How do you grip a helix whose greasy side chains sit among charged ones? That is the problem posed by this site on a DUF727 domain-containing protein from Strongyloididae, where methionine, leucine and phenylalanine lie beside glutamate, lysine and arginine.

The target: MCPVTIKLFYSNIVIREIGNYSITDNCQFLSYFAYSTLNCEFPNTYYFNVTTLENDTFTLQLDISGWSILSEKHDTLSCDYPDQCKINHKKKYEDVLSFFTEISYKFREKRMELLFNKLTRI

The starting minibinder, 69 residues long: SEQARIFAETFNHFRLTGDSSAMREFILGLSPEIKERFADELKRMRDNGEVSDPKALEIFEFMIATAEQ

Modelled complex:
């Protein structure tokens, strides 16, 4: 008997929750952030479409090793041409917040404006 | 608001460059009442685990220390 199947099932639930919280926590600072409708044949793996406030687009992958960038288009698992891959697709992010902070000025700005308003509210 | 925008620029400058001088000036320029609430809320967020990014935590600690001077 292989216990890996049971472990992958539990990991899948936790990873799905991370994806859900990531959308909820970050969508207000983006034009679009939601699950992709692309089929995934692997457990523990989810795809997401992102549009930043700068109108930059991405397909992201979330799995047990973290977040990675698959392409700079929606619903696209790999770059069609090498010259369309402008970012390091080998980089993994433990938290997608780190990715958004790195690539979107407006994400960083709006997030910090919200923080200041929270910090100074009576 | 303009103050929120300045904070955002200053925070992001500090995060990206490590230069804390503008943040120090910004915090020290807040009224005593606002500075106290600023420090109290930052501590609450830190202590409740609302800040997970290690670099953000470093900036939070700097802001708290500056506001309590």
């Amino acid at each position: 008997m292989c216990p890996v199947t049971i472990k992958l099932f539990y990991s899948n639930i936790v990873i799905r929750e991370i994806g859900n919280y990531s959308i909820t926590d970050n969508c207000q600072f983006l034009s679009y952030f939601a699950y992709s409708t692309l089929n995934c044949e692997f457990p523990n793996t989810y795809y997401f479409n992102v549009t930043t406030l700068e109108n930059d687009t991405f397909t992201l992958q979330l799995d047990i090793s973290g977040w990675s960038i698959l392409s700079e288009k929606h619903d696209t698992l790999s770059c069609d041409y090498p010259d369309q891959c402008k970012i390091n697709h080998k980089k993994k992010y433990e938290d997608v917040l780190s990715f958004f902070t790195e690539i979107s000025y407006k994400f960083r700005e709006k997030r910090m404006e919200l923080l200041f308003n929270k910090l100074t509210r009576i | 608001s303009e103050q929120a925008r300045i904070f955002a620029e200053t925070f992001n400058h500090f995060r990206l460059t490590g230069d804390s001088s503008a943040m120090r000036e910004f915090i020290l320029g807040l009224s005593p009442e606002i500075k106290e609430r600023f420090a109290d809320e930052l501590k609450r967020m830190r202590d409740n685990g609302e800040v997970s990014d290690p670099k953000a935590l470093e900036i939070f600690e700097f802001m708290i220390a500056t506001a309590e001077q």

Every structure and every effect on binding here is computed, not measured. Each candidate makes one mutation in the template, the best design so far. Residues numbered 95 and above are the target's, and the others named are the binder's.

Q: The binder's A8, in helix 1, rests against the target's E109, M112 and E113. After A to H at position 8, does it bind more or less avidly?

A: Much less avidly, by prediction. No reliable bound arrangement emerges, perhaps because the ring needs more room than alanine's methyl group.

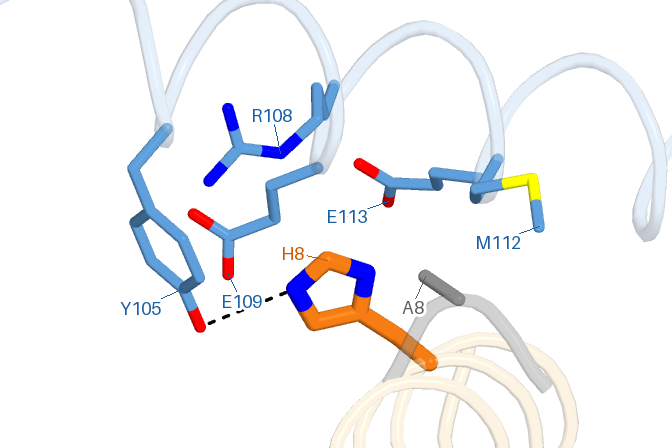
A to H at position 8 near E109, M112 and E113, with the old side chain gray, the new one orange and target residues blue. Here and below, any dashes link polar atoms that lie close in one sampled model; the text counts only contacts that most of the models share.

Q: Should I worry that A to E at position 8, facing those same residues, might wreck binding?

A: Yes, binding is predicted to worsen sharply. The binder cannot be placed with confidence; glutamate probably adds both bulk and repulsion beside E109 and E113.

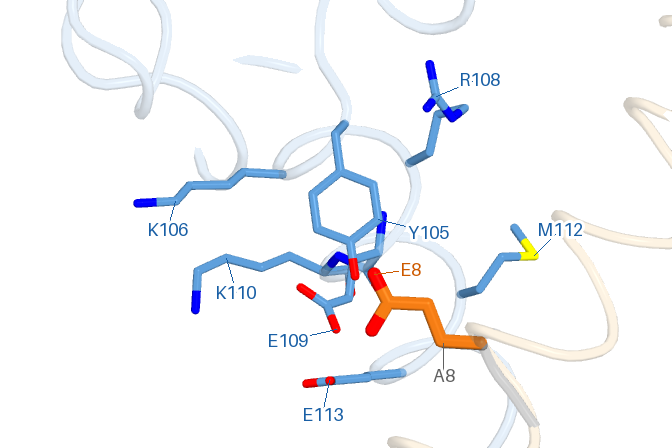
A to E at position 8, overlaid on the template's pose near E109, M112 and E113.

Q: R37, in binder helix 3, leans on the target's I122. Does R to I at position 37 hurt binding?

A: Yes, it badly hurts predicted binding, leaving no convincing complex. A short, branched side chain may lack the reach or polarity needed here.

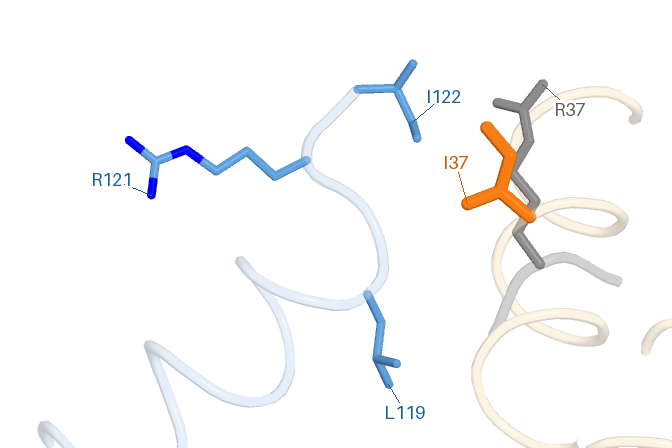
R to I at position 37, beside L119, R121 and I122.

Q: E41, also in helix 3, touches L119. Can a candidate with E to D at position 41 out-bind the template?

A: No, it is predicted to fall far short, and its placement is uncertain. The charge is unchanged, so the shorter reach toward L119 may be responsible.

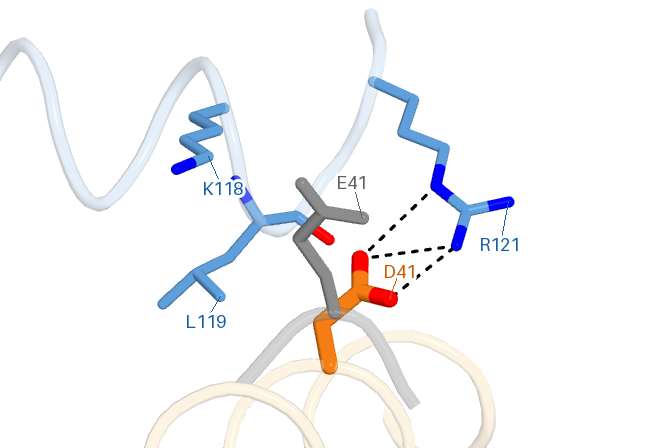
E to D at position 41, beside K118, L119 and R121.

Q: Does A to G at position 8, removing the methyl that meets E109, M112 and E113, make a better or worse binder?

A: A worse one, as modelled. G8 only grazes M112, although the binder's F38 gains contact with T120. Lost packing and glycine's poor helix propensity are both plausible causes.

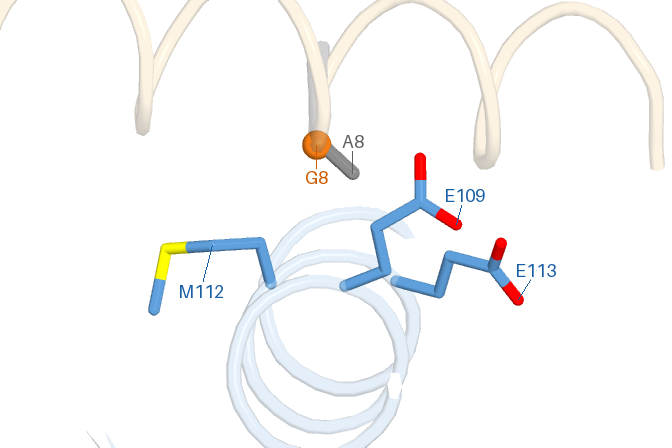
A to G at position 8, with E109, M112 and E113.

Q: F11, in helix 1, lies against M112. Would you estimate that F to Y at position 11 strengthens, weakens or preserves binding?

A: Strengthens, by this prediction, and Y11 joins the template. The ring still lies against M112, so the contacts do not explain the hydroxyl's benefit.

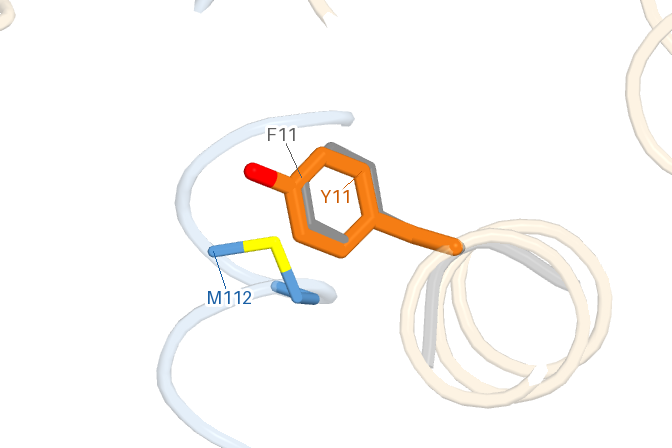
F to Y at position 11, next to M112.

Q: After A to R at position 8, where alanine still meets E109, M112 and E113, is binding more or less avid?

A: Far less avid, the prediction suggests, with no dependable docking. Arginine's charge complements the glutamates, so size is the likelier problem, as with histidine.

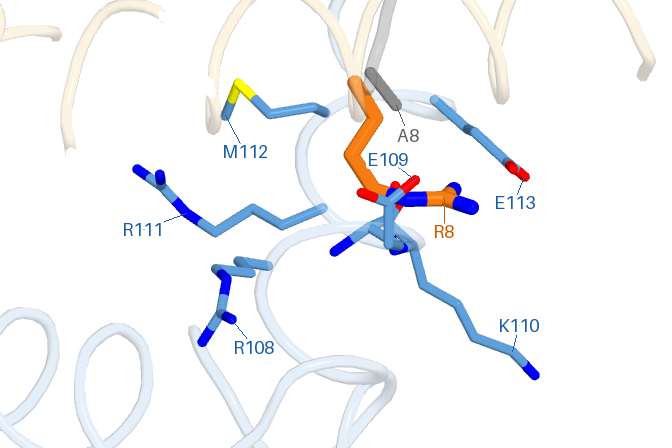
A to R at position 8, overlaid on the template's pose near E109, M112 and E113.

Q: I34, in helix 3, contacts T120. Is I to L at position 34 cause for worry?

A: No, it seems to leave predicted binding alone. Leucine, similarly sized and greasy, makes the same contact. The template keeps I34.

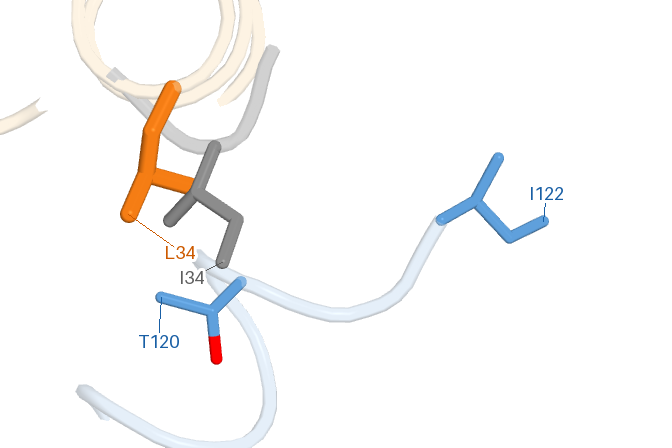
I to L at position 34, near T120 and I122.

Q: F7, in helix 1, nestles against L115 and F116. Does F to I at position 7 hurt binding?

A: Yes, the computed loss is large, and no clear binding mode remains. Isoleucine probably cannot cover this hydrophobic patch as a broad ring does.

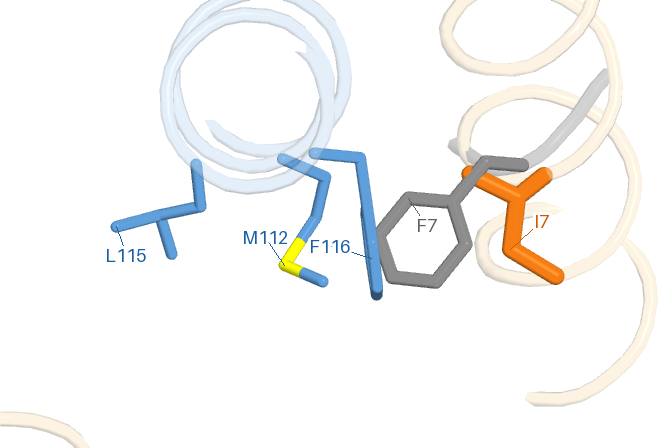
F to I at position 7, facing M112, L115 and F116.

Q: A4, in helix 1, sits against E113 and F116. Can A to I at position 4 beat the template?

A: No, its predicted binding falls far short. I4 keeps both partners and helix 3 gains contacts with K118 and T120, but A8 loses E109 and N12 loses its hydrogen bond to the R108 backbone. The extra bulk may lever helix 1 out of position.

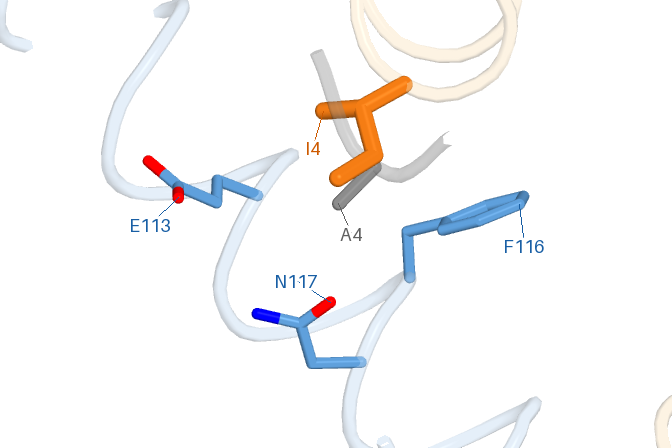
A to I at position 4, near E113, F116 and N117.

Q: In the current template, R37 rests on T120. Does R to M at position 37 make a better or worse binder?

A: A much worse one is expected, with no trustworthy complex. Methionine is long and flexible yet fails like isoleucine, suggesting that arginine's charged, hydrogen-bonding tip matters.

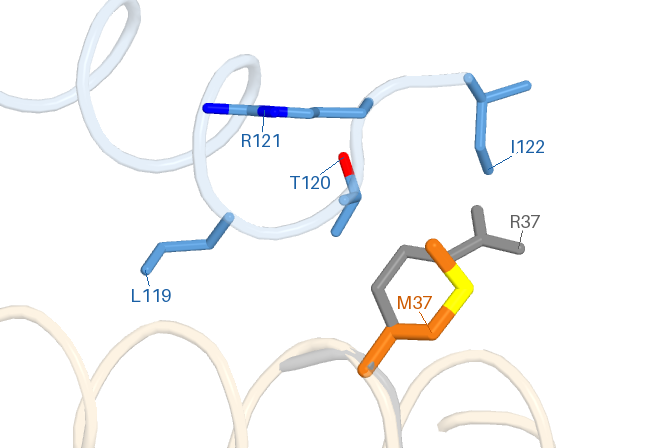
R to M at position 37, overlaid on the template's pose near L119, T120 and I122.

Q: Y11 covers M112. What is your estimate for Y to I at position 11: stronger, weaker or preserved binding?

A: Much weaker, by this calculation. The binder finds no definite seat, possibly because methionine pairs better with an aromatic face than with a branched chain.

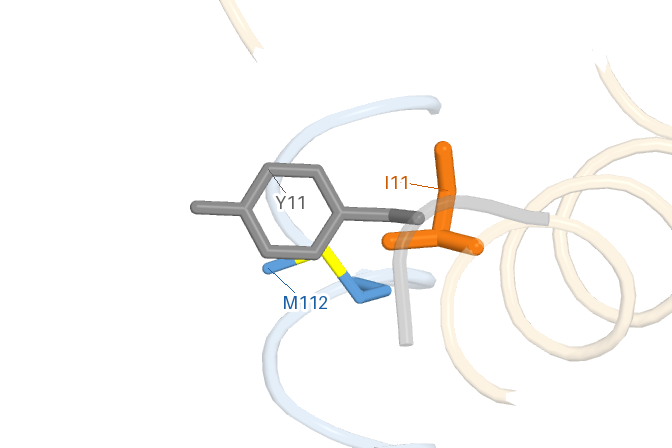
Y to I at position 11, next to M112.

Q: R5, in helix 1, only brushes E109 and E113. After R to N at position 5, is binding more or less avid?

A: Apparently neither; modelled binding looks unchanged. N5 brushes the same pair, and the binder's M45 picks up K118. The positive charge seems to contribute little here. R5 stays in the template.

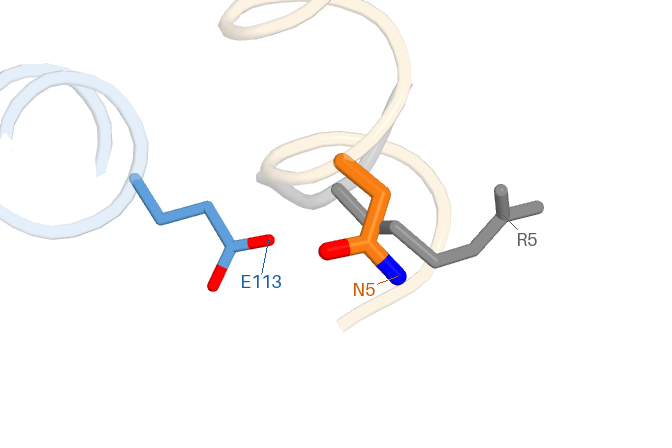
R to N at position 5, near E113.

Q: Should I worry about A to L at position 4, where alanine meets E113 and F116?

A: Yes, binding is predicted to drop steeply, and the docking becomes unreliable. With isoleucine also faring poorly, limited space is the likely explanation.

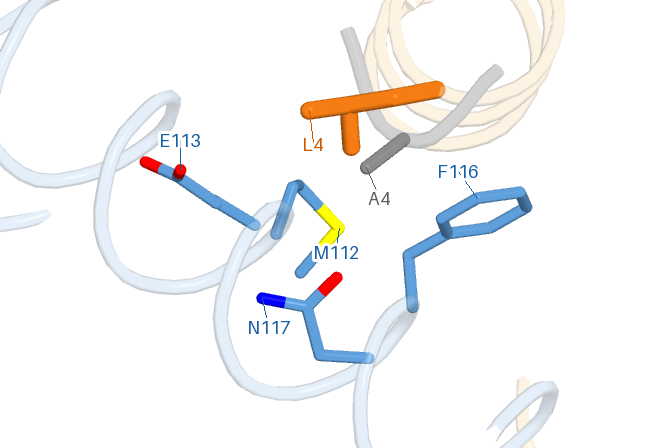
A to L at position 4, among M112, E113, F116 and N117.

Q: Does Y to L at position 11, replacing the ring on M112, hurt binding?

A: Yes, severely, according to the prediction, which offers no credible complex. Both aliphatic replacements fail, so greasiness alone is probably insufficient.

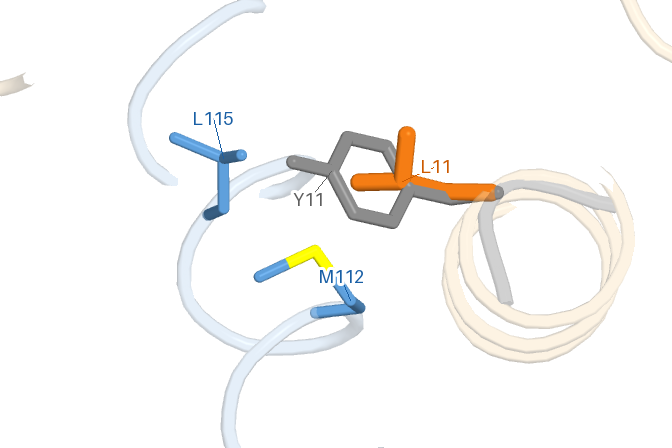
Y to L at position 11, overlaid on the template's pose near M112 and L115.

Q: Can F to V at position 7, replacing the ring against L115 and F116, out-bind the template?

A: No, it is computed to fall far behind, without a settled orientation. Valine is smaller even than isoleucine and presumably also leaves the patch underfilled.

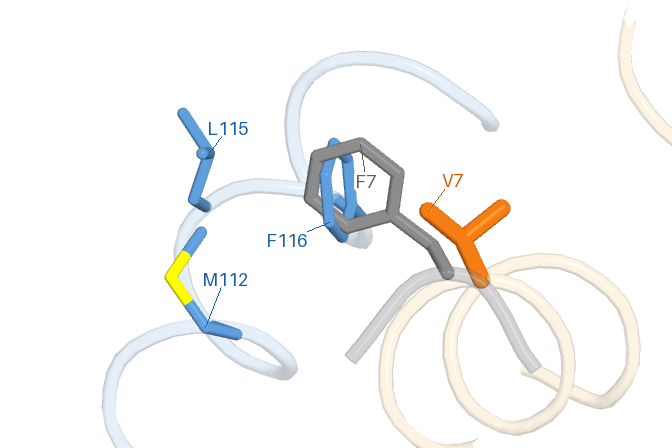
F to V at position 7, facing M112, L115 and F116.

Q: E41 lies along L119. Does E to R at position 41 give a better or worse binder?

A: A better binder, as predicted, and R41 enters the template. It keeps the L119 contact and hydrogen-bonds to the backbone of K118 and R121, while F38 gains T120. Long reach and a donor tip probably help, and aspartate offers neither.

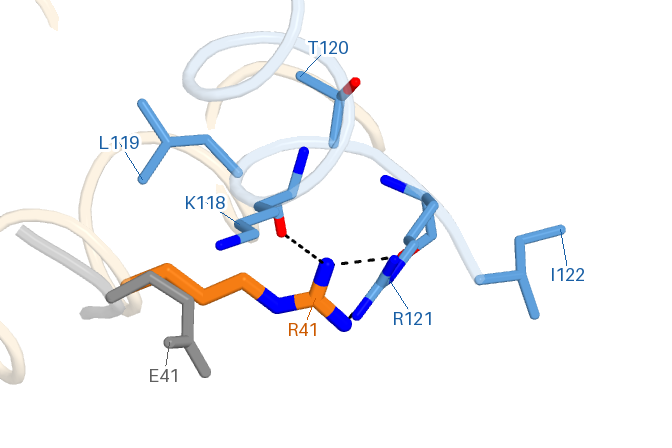
E to R at position 41, alongside K118, L119 and R121.

Q: R15, in helix 1, has no consistent target contact. By your best estimate, does R to Y at position 15 strengthen, weaken or preserve binding?

A: Strengthens it greatly, by prediction, so Y15 is kept. Its ring settles against T101 and R108, and the binder shifts. S1 gains hydrogen bonds to N117 and Y11 reaches R108, while packing is lost between A4 and E113, A8 and M112, and N12 and R108. Tyrosine may help both by extending the interface and by removing a positive charge near R108.

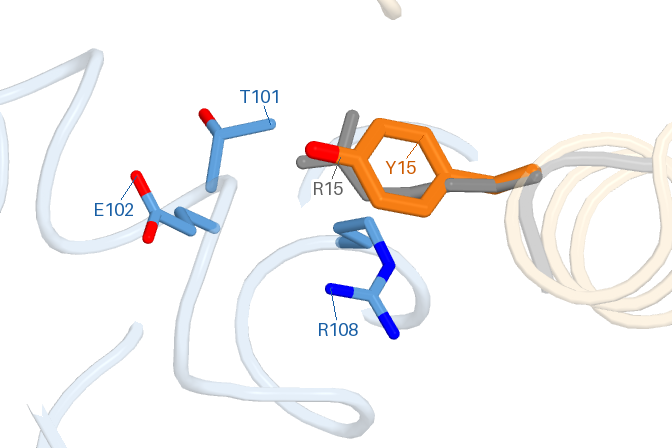
R to Y at position 15, near T101, E102 and R108.

The best design overall carries Y11, Y15 and R41, and is predicted to bind far better than the start: SEQARIFAETYNHFYLTGDSSAMREFILGLSPEIKERFADRLKRMRDNGEVSDPKALEIFEFMIATAEQ

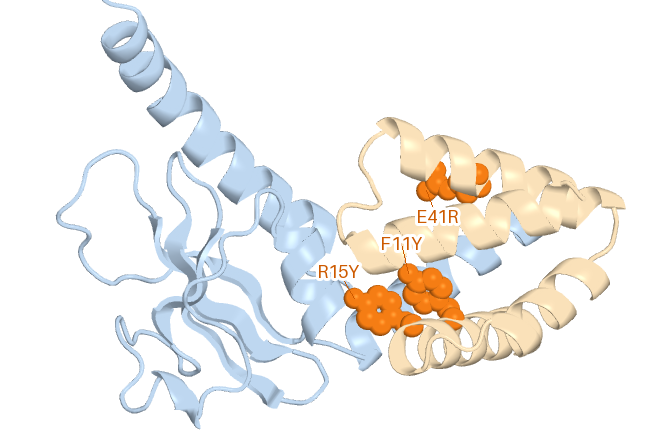
The final complex, with the target pale blue, the binder pale orange and side chains that differ from the start as orange spheres.

So what does this target want? The predictions favor a hydrophobic cover over its M112, L115, F116 and L119. In the confidently modelled final complex, that comes largely from the binder's F7, Y11, F26, L30, F38, L42, M45 and F60. Along helix 1, they favor rings: phenylalanine at 7, and tyrosine at 11 and 15. Nearby, N12 hydrogen-bonds to Y105 and R108, while a binder loop bonds to S98 and R111, though no mutation tests these contacts directly.

On helix 3, the predictions favor arginine at 37 and 41, long enough to pack and able to donate hydrogen bonds. In the final pose, R37 bonds to the L119 backbone. R41 still rests on L119 but now sits near the like-charged K118, so its earlier backbone bonds appear to depend on the pose.

Positions 4 and 8 do best with alanine, while 5 and 34 each tolerate the one substitution tried. The changes to avoid, by these predictions, are bulk at 4 or 8, glycine at 8, aliphatic side chains at 7 or 11, purely hydrophobic ones at 37, and a shortened acid at 41.